# Side-chain replacements in a nanobody against a Coprobacter four-helix bundle protein

The starting design is a nanobody that lies along a helical face of its target, a four-helix bundle protein from Coprobacter.

Starting design: EVQLVESGGGLVQPGRSLTLSCAASGFTISNAIMGWYRQAPGKQRELVAAIVVVLNLYADSVKGRFTISRDNAKNSIYLQMNSLRPEDTALYYCALFKFLREGGDVVIITYWGQGTQVTVSS

Target: MNRKELMLQSQSVTQIATDLIKNTNTPSFTVIFMQQFTNSIITTGGLIDAICMDYASVNTPKRLNTAIEELHKAIHIIQMLSQASAINVTLAKAFFEQSSELLKLILTGIYEFQNKKSPVQQEL

In silico complex, binder last:
């Protein structure tokens, strides 16, 4: 797993999420959803940071699972607000694209975590 | 026991299409994280496409050409491969990622099929 790439991609998602939050000055019905969205993004970012700092931890599978769940919640909220025409479409699209890139890195990390055995001779 | 069986591989000419299928048994896939990986000779296994709940993910090299889908009624996932290129030649594997709670811990189990060969060549 490229930990630098994972951390940078998580920061990119967080930046787009911050832009969405700033640009959602909206009717009261969206306030609770944007609070939930913010909490999910903060939790995802914190979990990715923890994974990058100690990838060998026994907690890495739990952190990966929770990060996927929280990122999924955030994605679902933005999909719902987009369908209700309550959010900036350009920023929502950017959020989905950057979140997809983050998820691809997470799935690569899961594969590498489970294949931690590295017998030098296996490829020779 | 969870089993994944891939099918639909073959030899095709560049520019043609194939559809890969992965039938799962012993597990209901409706909310599973599943995907397609491929491994060319002498290379590492790489992610091609995946379904993570509501999102379909694609490697940059296949974006716009490949489409992943899920059929919950058939407990299967599919990979539609269009505009095939020689560099798509590989053994294609279906994968299912399962997170299990065991005591206070979470473990990750990945199930793999045996693979289906795709060869793109004149």
């Amino acid at each position: 797993m490229n930990r630098k790439e994972l951390m940078l991609q998580s920061q990119s998602v967080t930046q787009i999420a911050t832009d969405l939050i700033k640009n959602t000055n909206t009717p009261s019905f969206t306030v609770i959803f944007m609070q939930q969205f913010t909490n999910s993004i903060i939790t995802t970012g914190g979990l990715i940071d923890a994974i990058c700092m100690d990838y060998a931890s026994v907690n890495t599978p739990k952190r990966l699972n929770t990060a996927i769940e929280e990122l999924h919640k955030a994605i679902h909220i933005i999909q719902m607000l987009s369908q209700a025409s309550a959010i900036n479409v350009t920023l929502a699209k950017a959020f989905f694209e950057q979140s997809s890139e983050l998820l691809k890195l997470i799935l690569t990390g899961i594969y590498e975590f489970q294949n931690k055995k590295s017998p030098v001779q296996q490829e020779l | 026991e969870v089993q994944l069986v891939e099918s639909g591989g073959g030899l095709v000419q560049p520019g043609r299409s194939l559809t890969l299928s992965c039938a799962a048994s012993g597990f209901t896939i409706s909310n599973a994280i599943m995907g397609w990986y491929r491994q060319a000779p002498g290379k590492q296994r790489e992610l091609v496409a995946a379904i993570v709940v509501v999102l379909n993910l694609y490697a940059d090299s296949v974006k716009g050409r490949f489409t992943i889908s899920r059929d919950n009624a058939k407990n299967s996932i599919y990979l539609q491969m269009n505009s095939l290129r020689p560099e798509d030649t590989a053994l294609y594997y279906c994968a299912l990622f399962k997170f299990l709670r065991e005591g206070g811990d979470v473990v990750i189990i990945t199930y793999w099929g045996q693979g289906t060969q795709v060869t793109v060549s004149s």

Residues are numbered sequentially along each chain, not by an antibody scheme. CDR2 covers target H72, I75, Q79 and L103, while CDR3 reaches target N65, I68, L107 and Q114. The framework adds salt bridges to target E101 and K104 and packs against target Y111. All structures and binding outcomes here are computed predictions, not measurements.

Each mutant is built on the template, the best design so far. Replacements are always in the binder.

## 1. V to W at position 106

V106 in CDR3 rests on target P61 and K62. Set against the template, the mutant is indistinguishable in predicted binding. W106 keeps both partners and reaches target N65, but the extra bulk apparently adds little.

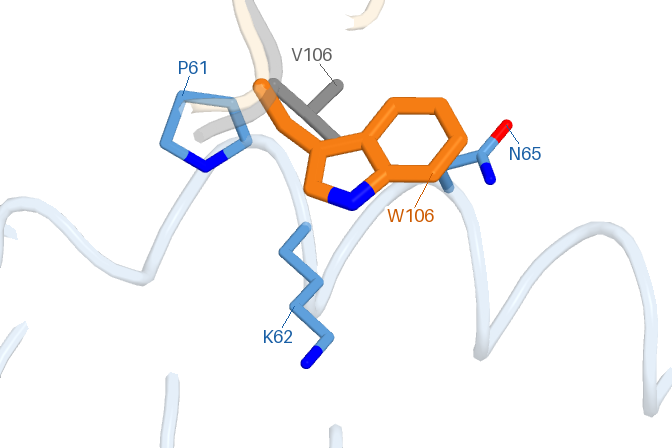
V to W at position 106, with the old side chain gray, the new one orange and target P61, K62 and N65 blue. Dashes in these pictures mark polar contacts in a single prediction; a bond that most other predictions lack is treated as absent in the text.

## 2. I to Y at position 108

I108 in CDR3 touches target P61, I110 and Q114, and its backbone hydrogen-bonds to Q114. The mutant's predicted binding trails the template's. The pose shifts, and Y108 meets target N65, I68 and I110 without the backbone bond, suggesting that the ring is too large here.

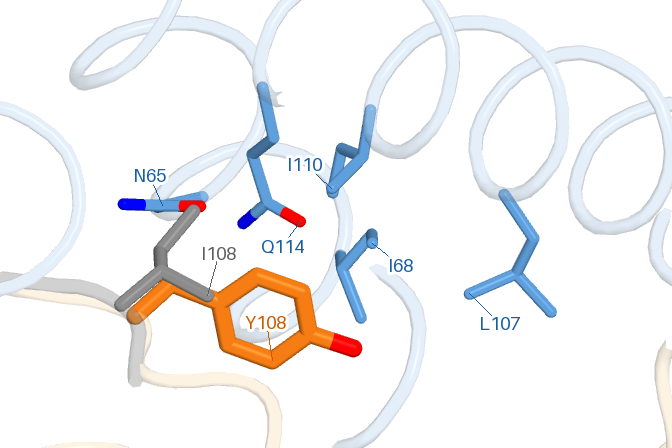
I to Y at position 108 near target N65, I68, I110 and Q114, with the old binder overlaid on the new pose.

## 3. I to M at position 109

I109 in CDR3 only grazes target Q114. Introduced here, methionine is a neutral change for predicted binding. It finds no lasting partner, consistent with a position outside the interface.

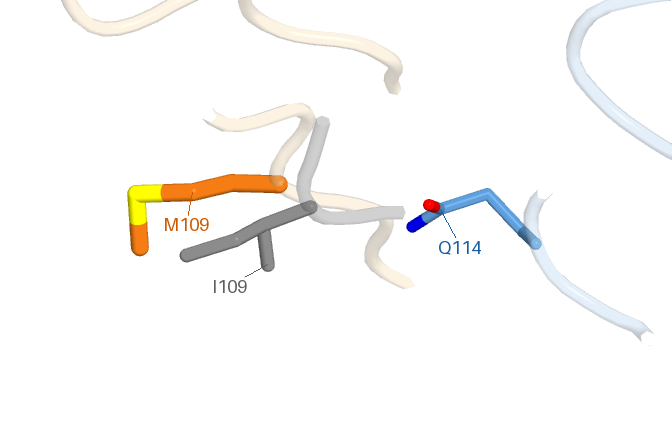
I to M at position 109, with target Q114.

## 4. F to Y at position 99

F99 in CDR3 lies against target L64, N65 and I68. Compared with the template, the mutant is predicted to bind better, and it becomes the new template. Y99 contacts target I68 and E69 and hydrogen-bonds to H72, which binder N31 and I33 now also engage. The gain may reflect this local rearrangement more than the hydroxyl's bond alone.

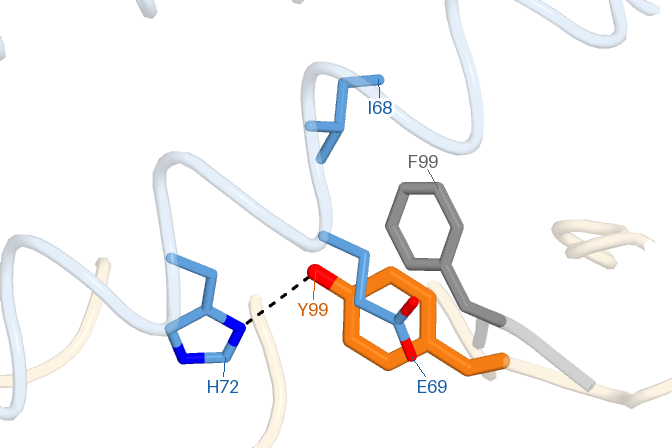
F to Y at position 99 near target I68, E69 and H72, with the old binder overlaid on the new pose.

## 5. V to G at position 53 and L to P at position 100

V53 in CDR2 contacts target I75, H76 and Q79, while L100 in CDR3 has no stable partner. Predicted binding falls far behind the template's. G53 only brushes target H72, which binder N31 and I33 release. Proline may distort CDR3, but this mutant cannot separate the replacements.

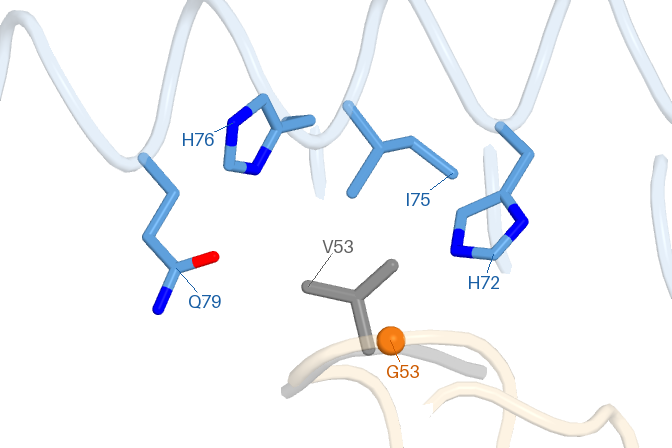
V to G at position 53, with target H72, I75, H76 and Q79.

## 6. L to F at position 57

L57 in CDR2 sits on target S100 and L103. The replacement is neutral for modelled binding. F57 also reaches target K104 and L107, but binder Y37, L47 and F97 lose contacts, which may cancel the benefit.

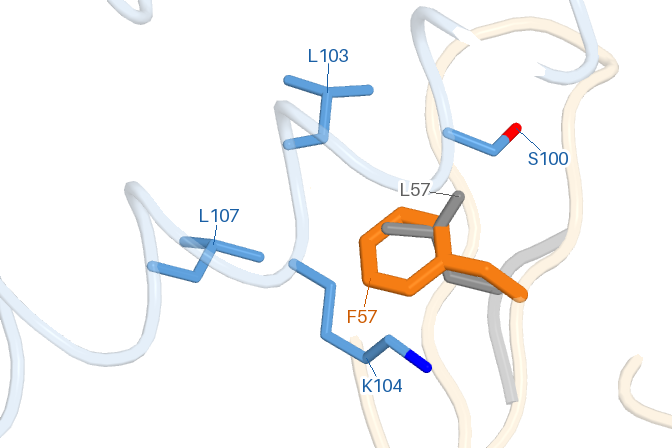
L to F at position 57, with target S100, L103, K104 and L107.

## 7. V to W at position 52

V52 in CDR2 touches target L103. Set beside the template, the mutant shows equivalent predicted binding. W52 additionally covers target I68, H72 and I75, while binder N31 and I33 lose H72, so the ring seems to trade contacts with its neighbors.

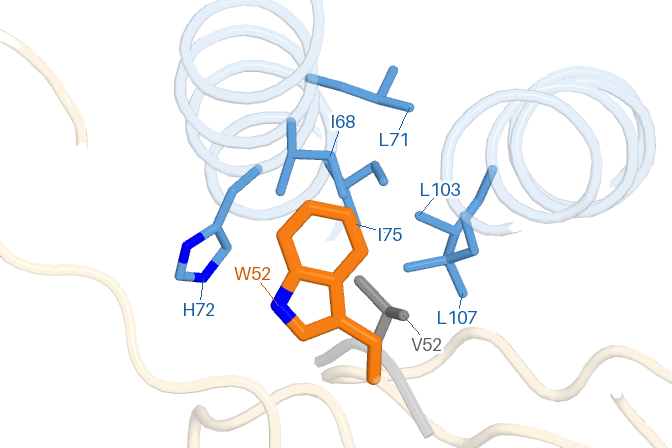
V to W at position 52, with target I68, H72, I75 and L103.

## 8. L to Y at position 55 and I to S at position 108

L55 in CDR2 nestles against target I75, F96 and S100. Binder I108 contacts target N65 and I68 and makes the backbone bond to Q114. Predicted binding lags far behind the template's. Y55 loses target I75, and S108 holds no consistent contact. Lost hydrophobic packing at either site could be responsible.

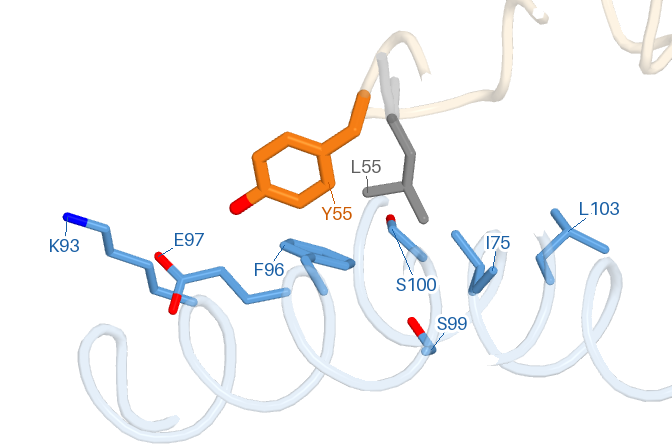
L to Y at position 55, with target I75, F96 and S100.

## 9. I to Y at position 109

Binder I109 has no persistent target contact in this template. Tyrosine here is a setback for predicted binding. Y109 also lacks a partner, and binder V106 loses target T66. The contacts do not clearly explain the decline.

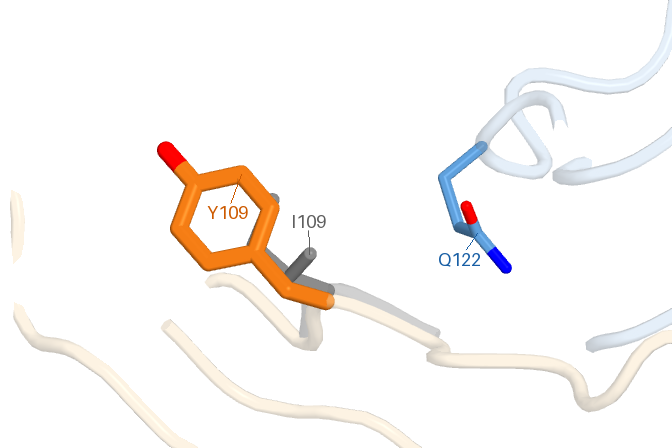
I to Y at position 109, with target Q122.

## 10. V to Y at position 54 and D to S at position 105

V54 in CDR2 touches target Q79, and D105 in CDR3 forms a salt bridge with target K62. Against the template, predicted binding proves far inferior. Y54 retains Q79, but S105 scarcely reaches K62. The lost charge pair is a plausible cause, although neither replacement is isolated.

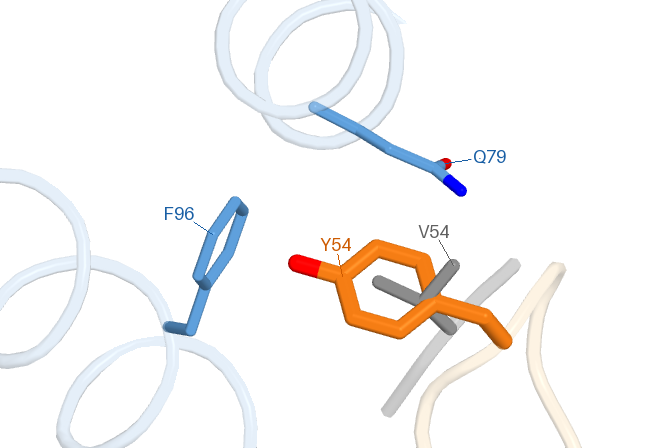
V to Y at position 54, with target Q79 and F96.

## 11. L to S at position 57 and I to V at position 108

Binder L57 contacts target S100 and L103, and binder I108 meets target N65, I68 and Q114. Predicted binding surpasses the template's, and both replacements are carried forward. S57 touches only S100, while V108 fits against target N65 and I110 and keeps the backbone bond to Q114. Smaller side chains may seat the binder better, though their separate shares are unresolved here.

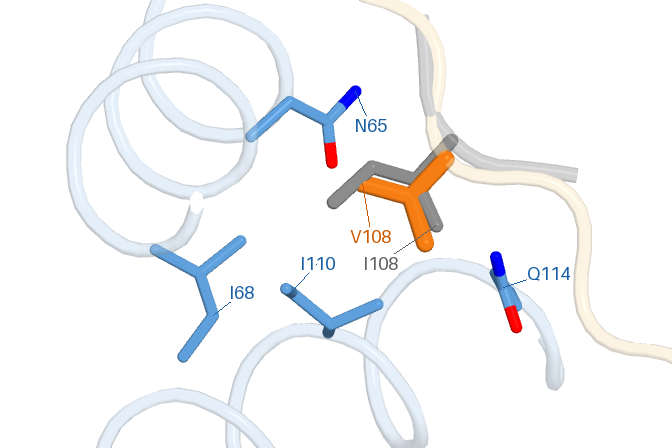
I to V at position 108, with target N65, I68, I110 and Q114.

## 12. F to S at position 97

F97 in CDR3 covers target L107. Introducing serine weakens predicted binding. S97 hardly reaches that leucine, and binder L47 loses it too, suggesting that this hydrophobic patch needs a substantial nonpolar partner.

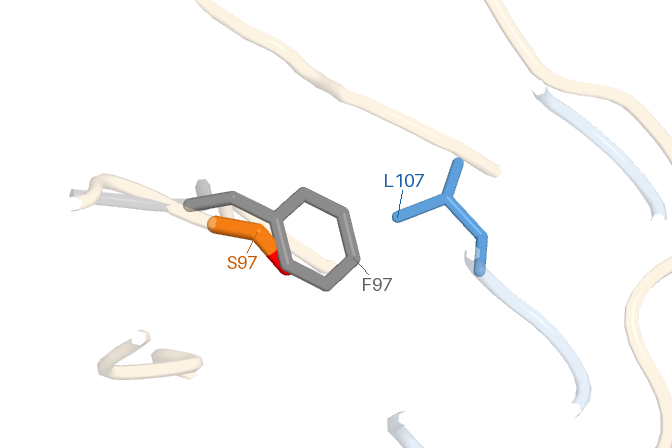
F to S at position 97, with target L107.

## 13. Y to F at position 99

Binder Y99 rests on target E69 and hydrogen-bonds to H72. Compared with the template, this reversion is indistinguishable in predicted binding, so tyrosine stays. F99 lies against target I68, E69 and H72. In this background, ring packing apparently compensates for the missing hydroxyl.

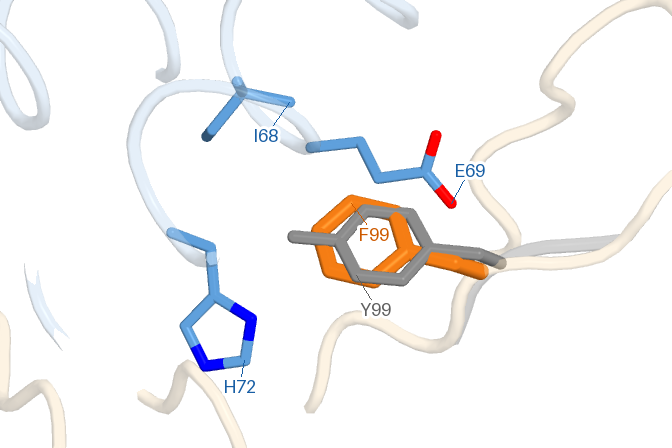
Y to F at position 99, with target I68, E69 and H72.

## 14. S to Q at position 57 and T to L at position 110

Binder S57 touches target S100, and T110 in CDR3 hydrogen-bonds to target Q114. The mutant trails the template in computed binding. Q57 hydrogen-bonds to target S100 and E101, but L110 exchanges its polar bond for contact with target Y111, and binder Y58 loses its backbone bond to target K104. These losses may outweigh the gains.

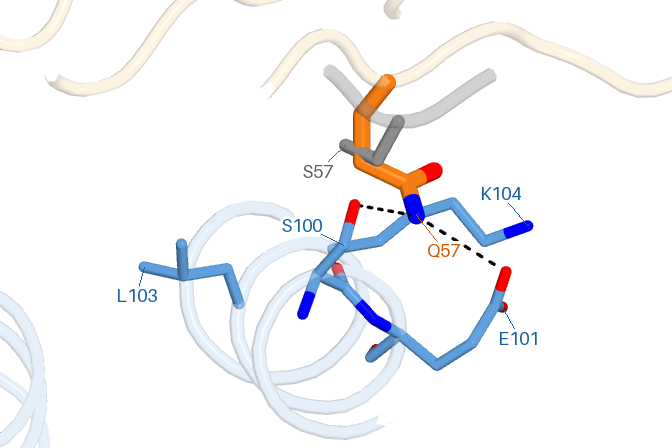
S to Q at position 57, with target S100, E101 and K104.

## 15. Y to F at position 99 and V to I at position 108

Binder Y99 engages target E69 and H72, and binder V108 engages target N65, I110 and Q114. Together, the reversions are a setback for predicted binding. F99 packs as in mutant 13, while I108 keeps only N65. Because phenylalanine alone is neutral, the larger isoleucine is the likelier cause, at least alongside F99.

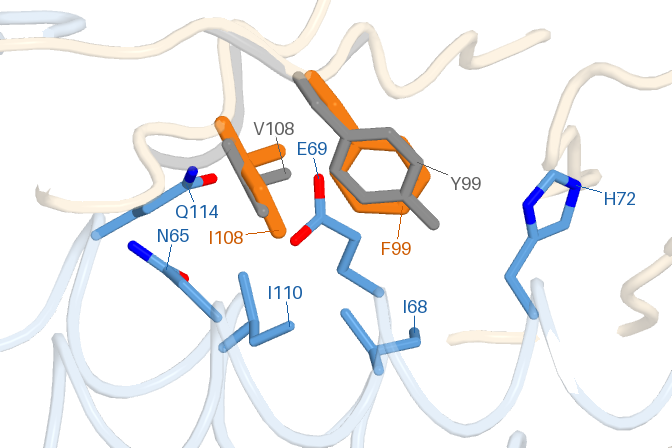
Y to F at position 99 and V to I at position 108, with target N65, E69, H72, I110 and Q114.

## 16. T to L at position 110

Binder T110, which hydrogen-bonds to target Q114, is now replaced alone. Set against the template, the mutant has inferior predicted binding. L110 merely skims target Y111 and Q114. The lost hydrogen bond is the probable reason, and it may also account for mutant 14.

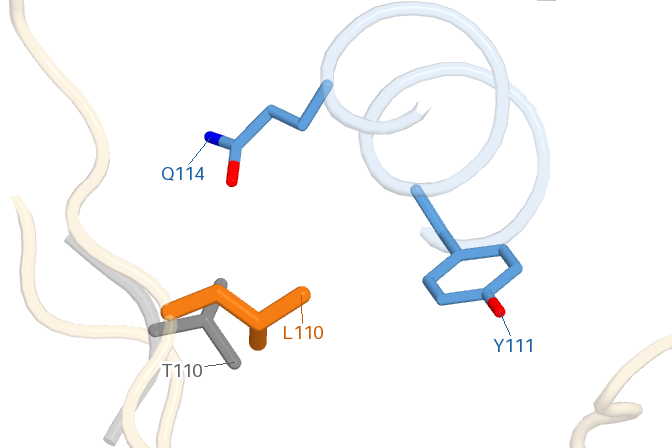
T to L at position 110, with target Y111 and Q114.

## 17. V to G at position 53

In this template, binder V53 contacts only target Q79. Predicted binding exceeds the template's, and glycine is adopted. G53 itself makes little contact, but the backbone of binder V54 now hydrogen-bonds to Q79, and binder Y37 meets target Y111. Glycine may let the loop settle against the helix. This casts suspicion on the proline in mutant 5, although that template differs.

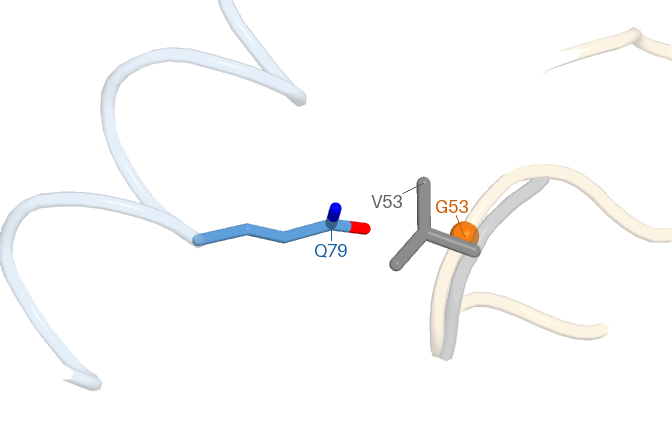
V to G at position 53, with target Q79.

## 18. V to T at position 106

Binder V106 touches target N65, T66 and E69, with a backbone bond to N65. Threonine is a neutral change for predicted binding and is not kept. It gains a hydrogen bond to E69 but loses T66, apparently an even exchange.

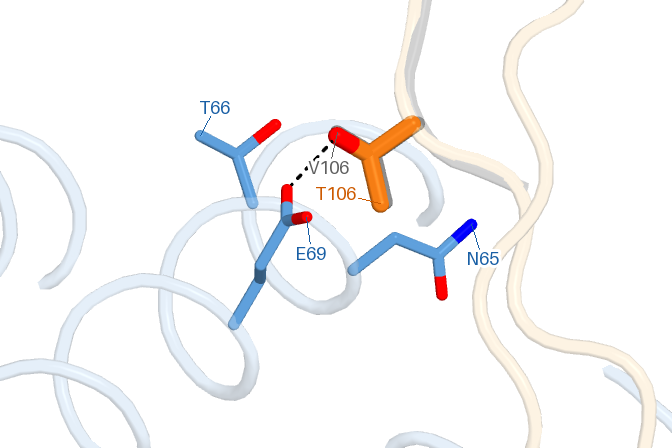
V to T at position 106, with target N65, T66 and E69.

## The final design and what the predictions favor

The best design is mutant 17, which is predicted to bind far better than the start and has a confidently modelled interface. It carries V to G at position 53, L to S at position 57, F to Y at position 99 and I to V at position 108.

Final design: EVQLVESGGGLVQPGRSLTLSCAASGFTISNAIMGWYRQAPGKQRELVAAIVGVLNSYADSVKGRFTISRDNAKNSIYLQMNSLRPEDTALYYCALFKYLREGGDVVVITYWGQGTQVTVSS

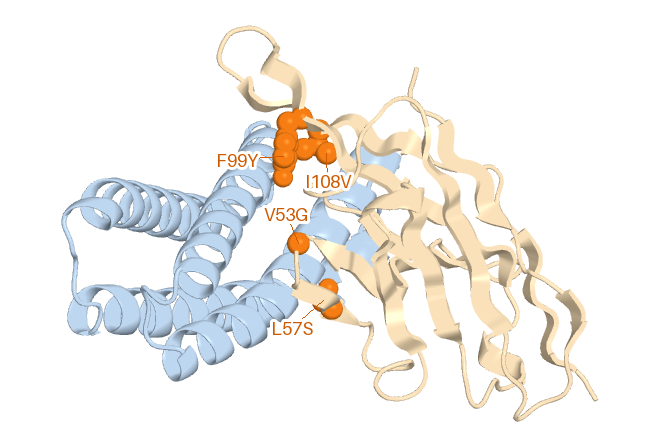
The final complex, with the target pale blue, the binder pale orange and side chains that differ from the start as orange spheres.

In CDR3, the predictions favor a large nonpolar residue at position 97 over target L107 and an aromatic ring at 99 beside target E69 and H72. Tyrosine there matches or betters phenylalanine, depending on the background. Target Q114 is best served by threonine at binder position 110 and a compact valine at 108 that preserves the backbone bond.

In CDR2, they favor glycine at 53 in the final background and accept a small serine at 57. Binder L55 against target I75 and F96, and binder D105 paired with target K62, appear worth keeping, though the evidence comes only from double replacements. Framework contacts with target E101, K104 and Y111 persist but are not tested directly.

The predictions disfavor tyrosine at binder position 108 or 109, serine at 97, leucine at 110 and probably proline at 100. Larger rings at 52, 57 and 106 touch more of the target without improving predicted binding, so a close fit that preserves the polar bonds appears to matter more than added bulk.